Designing a minibinder against archaeal ribonuclease P protein component 2

A phenylalanine in the C-terminal tail of archaeal ribonuclease P protein component 2 marked one end of the site on this target. From there the site ran across a set of strands to a helical patch, and an 80-residue binder lay along it with two long helices. What follows describes computed structures and predicted shifts in binding, none of them measured.

Target: MILPSSRHKKRYIYFEVISDEKVFKDEVKKGIYDTALRFLGEDGFSKAGIQIVNDNIIRVDSQYKDTMIAVLSLVRRIGEKQIVINTLKTSGSIKKLAKNEVLKKDGKRFSQ

Starting binder: QKKKRSEKLLEMVKEHVLERRKIMERVLRREAKEEEKKAKKKKKKKKKKKKKIKKKKKKYLKTFYKNEGILLKVVKKMLQ

Modelled complex:
Amino acid sequence: MILPSSRHKKRYIYFEVISDEKVFKDEVKKGIYDTALRFLGEDGFSKAGIQIVNDNIIRVDSQYKDTMIAVLSLVRRIGEKQIVINTLKTSGSIKKLAKNEVLKKDGKRFSQ
Amino acid sequence: QKKKRSEKLLEMVKEHVLERRKIMERVLRREAKEEEKKAKKKKKKKKKKKKKIKKKKKKYLKTFYKNEGILLKVVKKMLQ
Repeated sequence: MILPSSRHKKRYIYFEVISDEKVFKDEVKKGIYDTALRFLGEDGFSKAGIQIVNDNIIRVDSQYKDTMIAVLSLVRRIGEKQIVINTLKTSGSIKKLAKNEVLKKDGKRFSQ
Repeated sequence: QKKKRSEKLLEMVKEHVLERRKIMERVLRREAKEEEKKAKKKKKKKKKKKKKIKKKKKKYLKTFYKNEGILLKVVKKMLQ
């Protein structure tokens, strides 16, 4: 076995989508993948190990963490809708991420 | 020619960053106003709720500007 665990370490990124208009989650996922491919090219895209885990969490190879944050920041449009994607936290453990950022109550940033 | 394309890309990213700021500020302001209005309608402690909303807004903006810096750093590195 030649591949130490550190070479295949993953990083989880928690993000939120900001938009004036309602944007469907599948559209966001497609926009993220499309932007990643355009920004990284096919080679970079395959090396980044991008997996959208759920509506708000992305997994990437750890060395692509900052690159993926940049990709998320470059997503500007889903169809005709302008959006902003903002990374709120990253972690090597999805459990730690879920524990600290589990839920906006009713999907609202300022709700109690 | 490569230098000219790199400068154009960086300009486009800077323009994107400005538009991104506008959208973020507009949405956060609207959502904060809506939450304050709900607290006022329900006769909750308005001052405490307003302070909590302001603190949350500050936290979101802190991470937002951090990510803006990361974007610019990554783009510059990519352009070499």

In the starting model, binder residues L28, E31, A32, E35, I53, K56 and K57 surrounded that phenylalanine, the target's F110. Every round edited the binder in the best design so far and was compared with that design.

Round 1. V27I and V75N were made together. V27, in the first helix, touched the target's I18, and V75, in the second, touched the target's F39. The pair ranked far worse and was dropped. No reliable bound structure emerged. A polar asparagine may have suited the aromatic F39 poorly, or isoleucine may have crowded I18; the effects could not be separated.

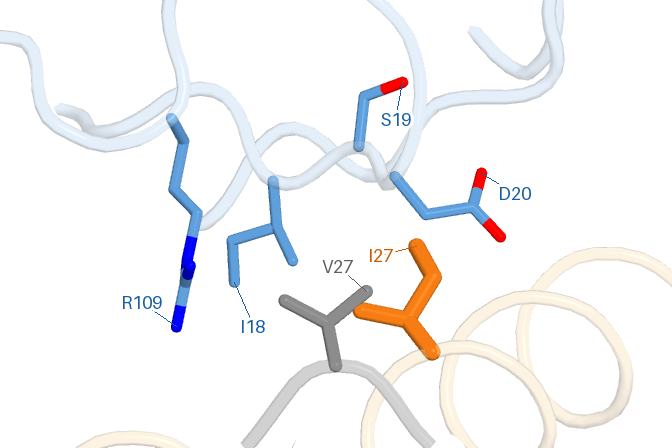
V27I is shown with target residues I18, S19, D20 and R109, with the old side chain gray, the new one orange and the target's residues blue. In every panel, a dashed line is a polar contact in that particular model; some don't hold up in repeat predictions, and the text doesn't count them.

Round 2. I23F put an aromatic ring in the first helix, where isoleucine had rested against the target's Q82 and V84. The edit was predicted to diminish binding and was not kept. The binder's placement became uncertain, so the contacts offered no explanation.

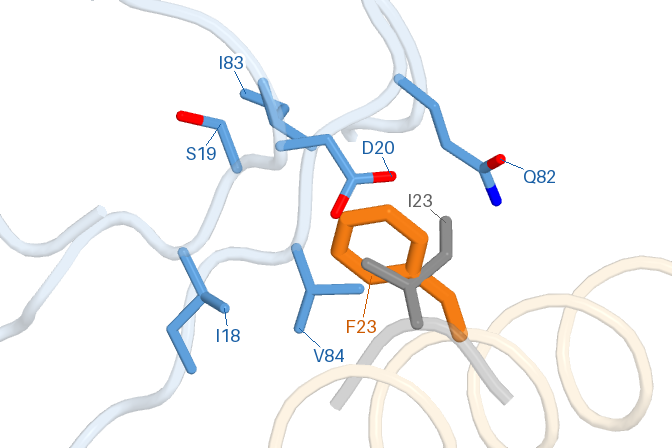
I23F is shown near target residues D20, Q82 and V84.

Round 3. E31R was paired with I70V. E31 formed a salt bridge with the target's R109 and touched F110, while I70 lay against the target's D66 and I69. This design ranked worse and was set aside, with no dependable model of its complex. Arginine would be expected to repel R109, and valine would offer less surface for packing, so either might have contributed.

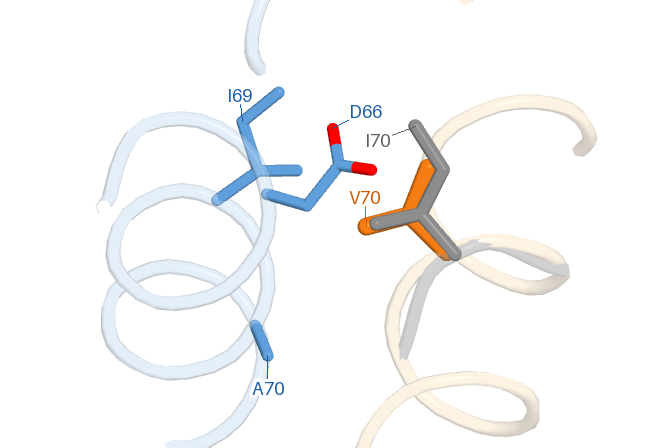
I70V appears beside target residues D66, I69 and A70.

Round 4. E19Q and L28F both changed the first helix, where E19 hydrogen-bonded to the target's Q82 and L28 touched F110. Together they were predicted to be very harmful, and both were discarded. The model did not settle on a convincing arrangement. Glutamine can still form hydrogen bonds, which made the added bulk at position 28 the likelier suspect.

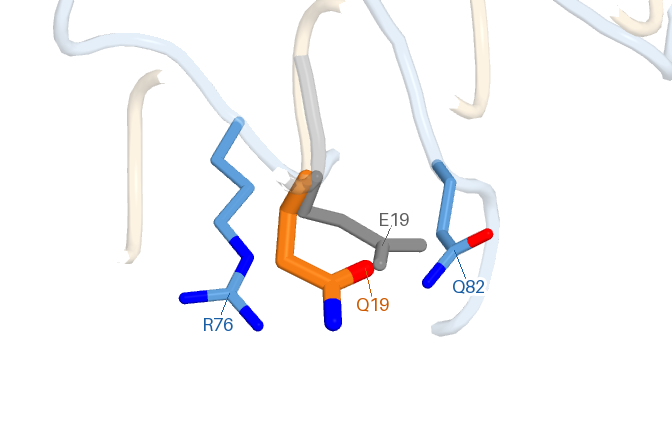
E19Q is drawn with target residues R76 and Q82.

Round 5. M24F replaced a first-helix methionine that lay over the target's strand residues I18 and N86. It ranked better and became the best design so far. F24 kept those partners, and its broad, rigid ring may have covered the strands more effectively. Elsewhere, binder K73 gained a salt bridge with target D66, while binder Y60 lost its hydrogen bond to target E16.

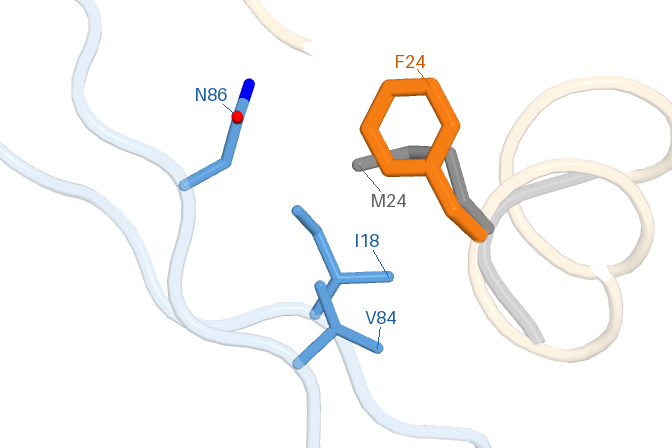
M24F is shown with target residues I18, V84 and N86.

Round 6. I23Y came with K66R. I23 touched the target's Q82 and V84, whereas K66, in the second helix, had no lasting partner. The combination was predicted to boost binding and was carried forward. Y23 spread across the target's S19, D20, Q82, I83 and V84 and hydrogen-bonded to the backbone of D20 and Q82, although binder E19 lost its bond to Q82. R66 still made no persistent contact. The hydroxyl may explain why tyrosine fared differently from phenylalanine in round 2, but K66R and the newly present F24 clouded that comparison.

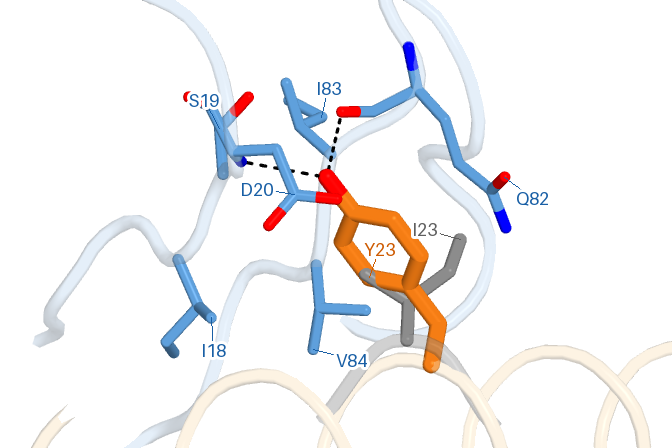
I23Y is shown among target residues S19, D20, Q82, I83 and V84.

Round 7. L71I altered a second-helix leucine nestled against the target's A70, S73 and L74. The edit was predicted to be harmful, so leucine stayed. I71 no longer reached L74; binder H16 also lost touch with L74, and binder R20 lost its bond to the backbone of S73. Isoleucine branches closer to the backbone, which probably made it a poorer fit to this helical surface.

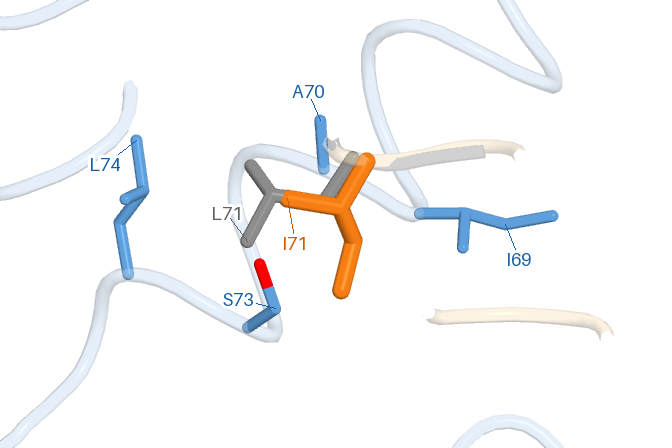
L71I is drawn beside target residues A70, S73 and L74.

Round 8. T63S and M78K edited the second helix, where T63 touched the target's L88 and M78 touched its F39. The design ranked better, and both edits were retained. S63 stayed against L88, while K78 kept the contact with F39 and added a hydrogen bond to its backbone. Binder Y60 also regained its bond to target E16. Lysine's hydrocarbon stem and polar tip plausibly suited F39, though neither edit was tested alone.

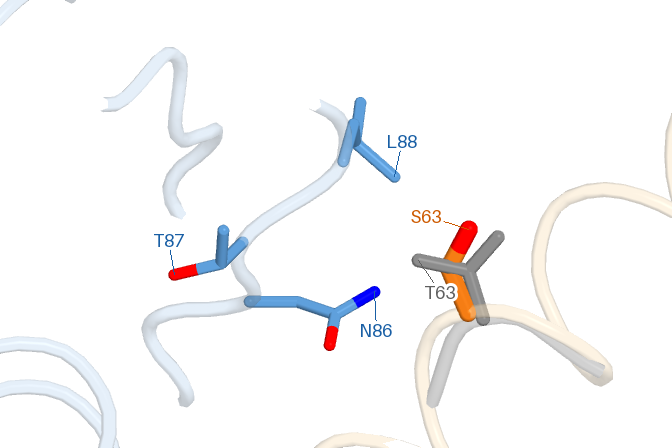
T63S appears with target residues N86, T87 and L88.

Round 9. F64M exchanged a second-helix ring, which leaned on the target's N86, for a flexible chain. It was predicted to be helpful and joined the best design so far. M64 only grazed N86, but binder S63 gained a hydrogen bond to that residue as binder N67 lost one. Binder V27 and K49 also reached the target's S19 and Q112, respectively. Removing the ring may have let the helices settle differently, though the contacts gave no clear explanation.

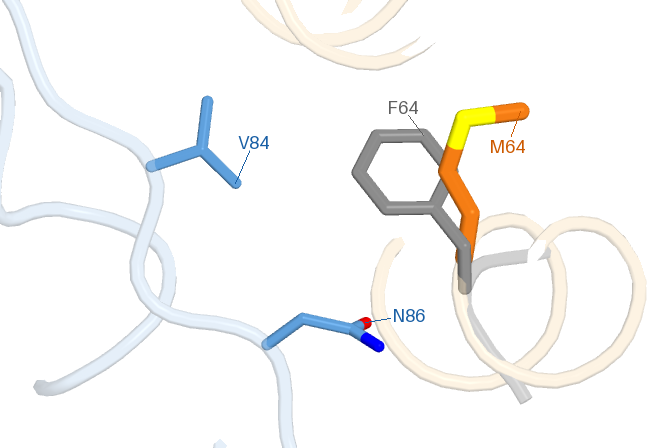
F64M is shown near target residues V84 and N86.

Round 10. L28F was tried alone, enlarging the leucine that touched the target's F110. It ranked far worse and was rejected. F28 met the target's I18 instead of F110, binder F24 lost the target's V84 and N86, and binder E31 lost its salt bridge to R109. The ring apparently disturbed its neighbours, and could have been enough to account for round 4.

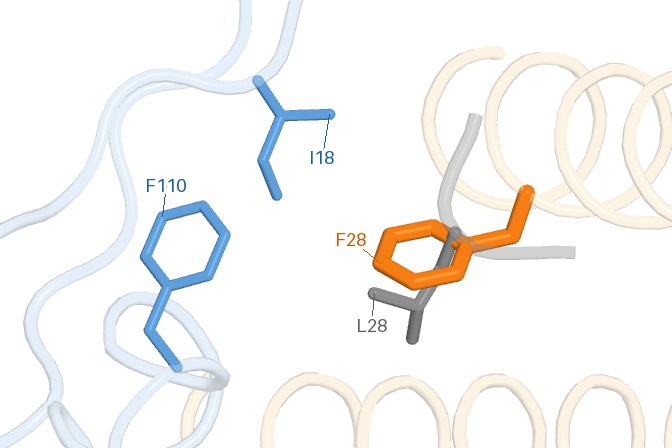
L28F is drawn with target residues I18 and F110.

Round 11. V17H changed a first-helix valine that had no regular contact with the target. The edit was predicted to diminish binding sharply and was dropped. No trustworthy complex was obtained. Valine may have supported the binder's own packing, or the larger, more polar histidine may not have fitted near the interface.

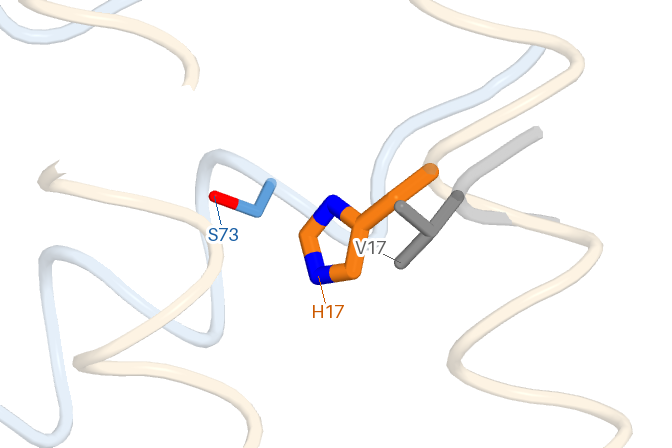
V17H is shown near target residue S73.

Round 12. I53M replaced the second-helix isoleucine that pressed against the target's F110. The result ranked far worse, and isoleucine remained. M53 held no stable contact with the target, and binder L28 and A32 lost F110 as well. Methionine is also hydrophobic, so the compact, branched shape of isoleucine probably mattered in holding this pocket together.

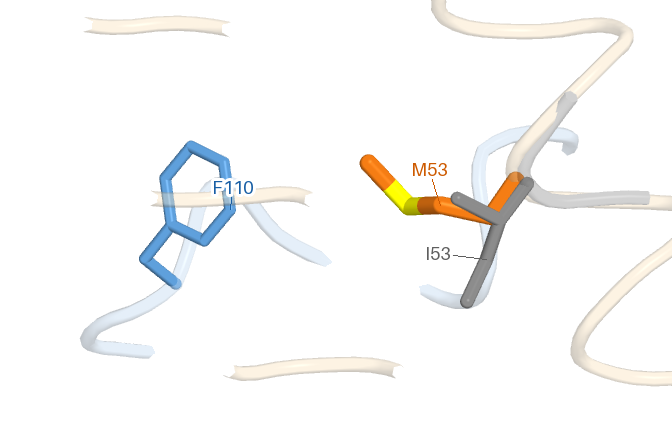
I53M appears beside target residue F110.

Round 13. E11K was combined with V17H, at first-helix positions that both lacked a consistent target partner. The pair was predicted to be strongly harmful and was not adopted. The bound arrangement was again unresolved. Since V17H alone had fared similarly, this showed only that E11K did not rescue it.

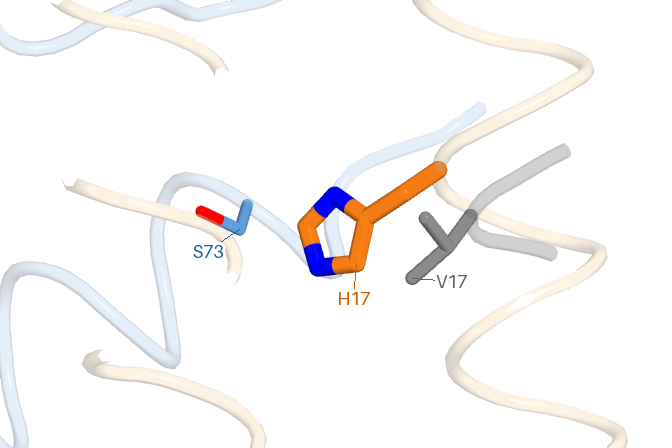
V17H, here made alongside E11K, is shown near target residue S73.

Round 14. I53E introduced a negative charge where isoleucine touched the target's F110. A large loss of binding was predicted, and the edit was discarded. E53 made no sustained target contact, binder L28 and A32 again parted from F110, and binder E31 lost its salt bridge to R109. A carboxylate is costly to bury, but the similar result with methionine suggested that losing isoleucine's shape was the shared cause.

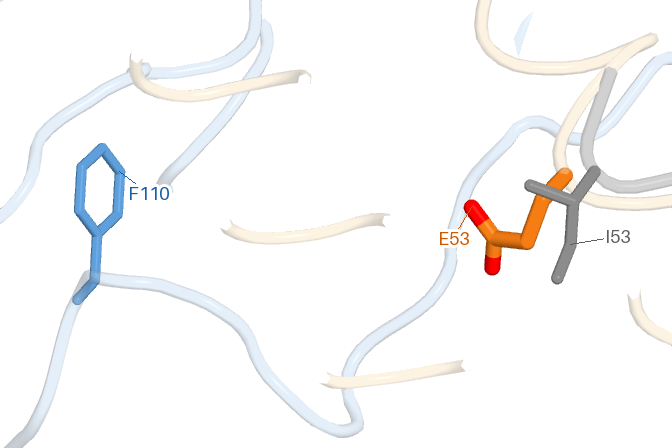
I53E is drawn with target residue F110.

Round 15. K49I and K56E changed second-helix lysines facing the target's tail. K49 hydrogen-bonded to the backbone of F110 and touched Q112; K56 hydrogen-bonded to the backbone of R109 and touched R109 and F110. The pair ranked better and was kept. Both bonds disappeared, but I49 still met Q112 and E56 still met F110, while binder E35 and K52 gained contacts with Q112. Less positive charge on this lysine-rich binder may have suited the basic tail, though the edits' separate roles were unknown.

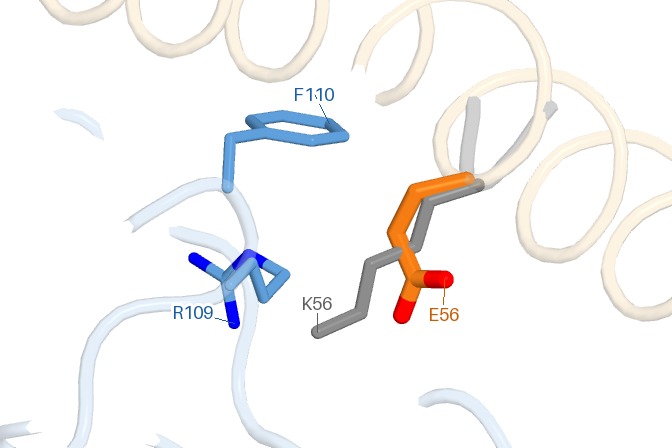
K56E is shown beside target residues R109 and F110.

Round 16. Y23H was paired with A32L. Y23 lay against the target's S19, D20, Q82 and I83, hydrogen-bonding to S19 and the backbone of D20 and Q82, while A32 touched F110. The design ranked far worse, and neither edit was kept. H23 touched only Q82 and V84, without the hydrogen bonds. L32 left F110 and merely brushed R109, which lost its salt bridge to binder E31. Histidine may have been too short, leucine too bulky, or both.

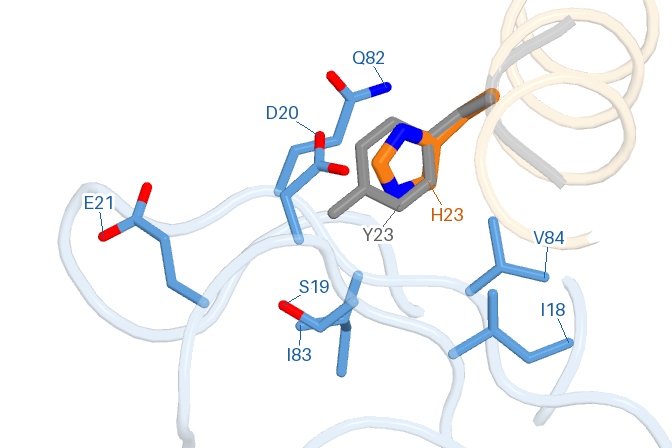
Y23H appears among target residues S19, D20, Q82, I83 and V84.

The best design overall came from round 15 and ranked far better than the start, with a confidently modelled interface. It carried I23Y, M24F, K49I, K56E, T63S, F64M, K66R and M78K.

Final binder: QKKKRSEKLLEMVKEHVLERRKYFERVLRREAKEEEKKAKKKKKKKKKIKKKIKKEKKKYLKSMYRNEGILLKVVKKKLQ

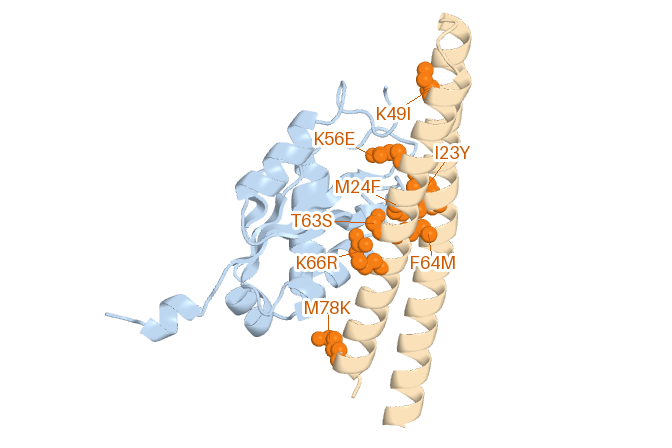
The whole final complex is shown with the target pale blue, the binder pale orange and side chains that differ from the start as orange spheres.

At the target's tail, the predictions favored a close-fitting hydrophobic pocket for F110, built around binder L28, A32 and I53, with E31 paired to target R109. Isoleucine at 49 and glutamate at 56 were favored as a pair.

Over the target's strands and adjoining loops, they favored phenylalanine at binder position 24, against I18, V84 and N86, and methionine over phenylalanine at 64. Tyrosine at 23, introduced alongside R66, combined packing with hydrogen bonds to the loops. Binder H16 and R20 bonded to the backbone of target S73, and R26 and R30 paired with target D20, though these were never varied.

At the target's helical patch, the favored design kept hydrophobic I70, L71, V74 and V75, with lysines at 73 and 78 reaching the target's D66 and F39.

The clearest edits to avoid, each predicted to diminish binding on its own, were phenylalanine at 23 or 28, methionine or glutamate at 53, isoleucine at 71 and histidine at 17. Most of these exchanged one hydrophobic side chain for another, so the predictions favored matching the target's shape as well as its chemistry.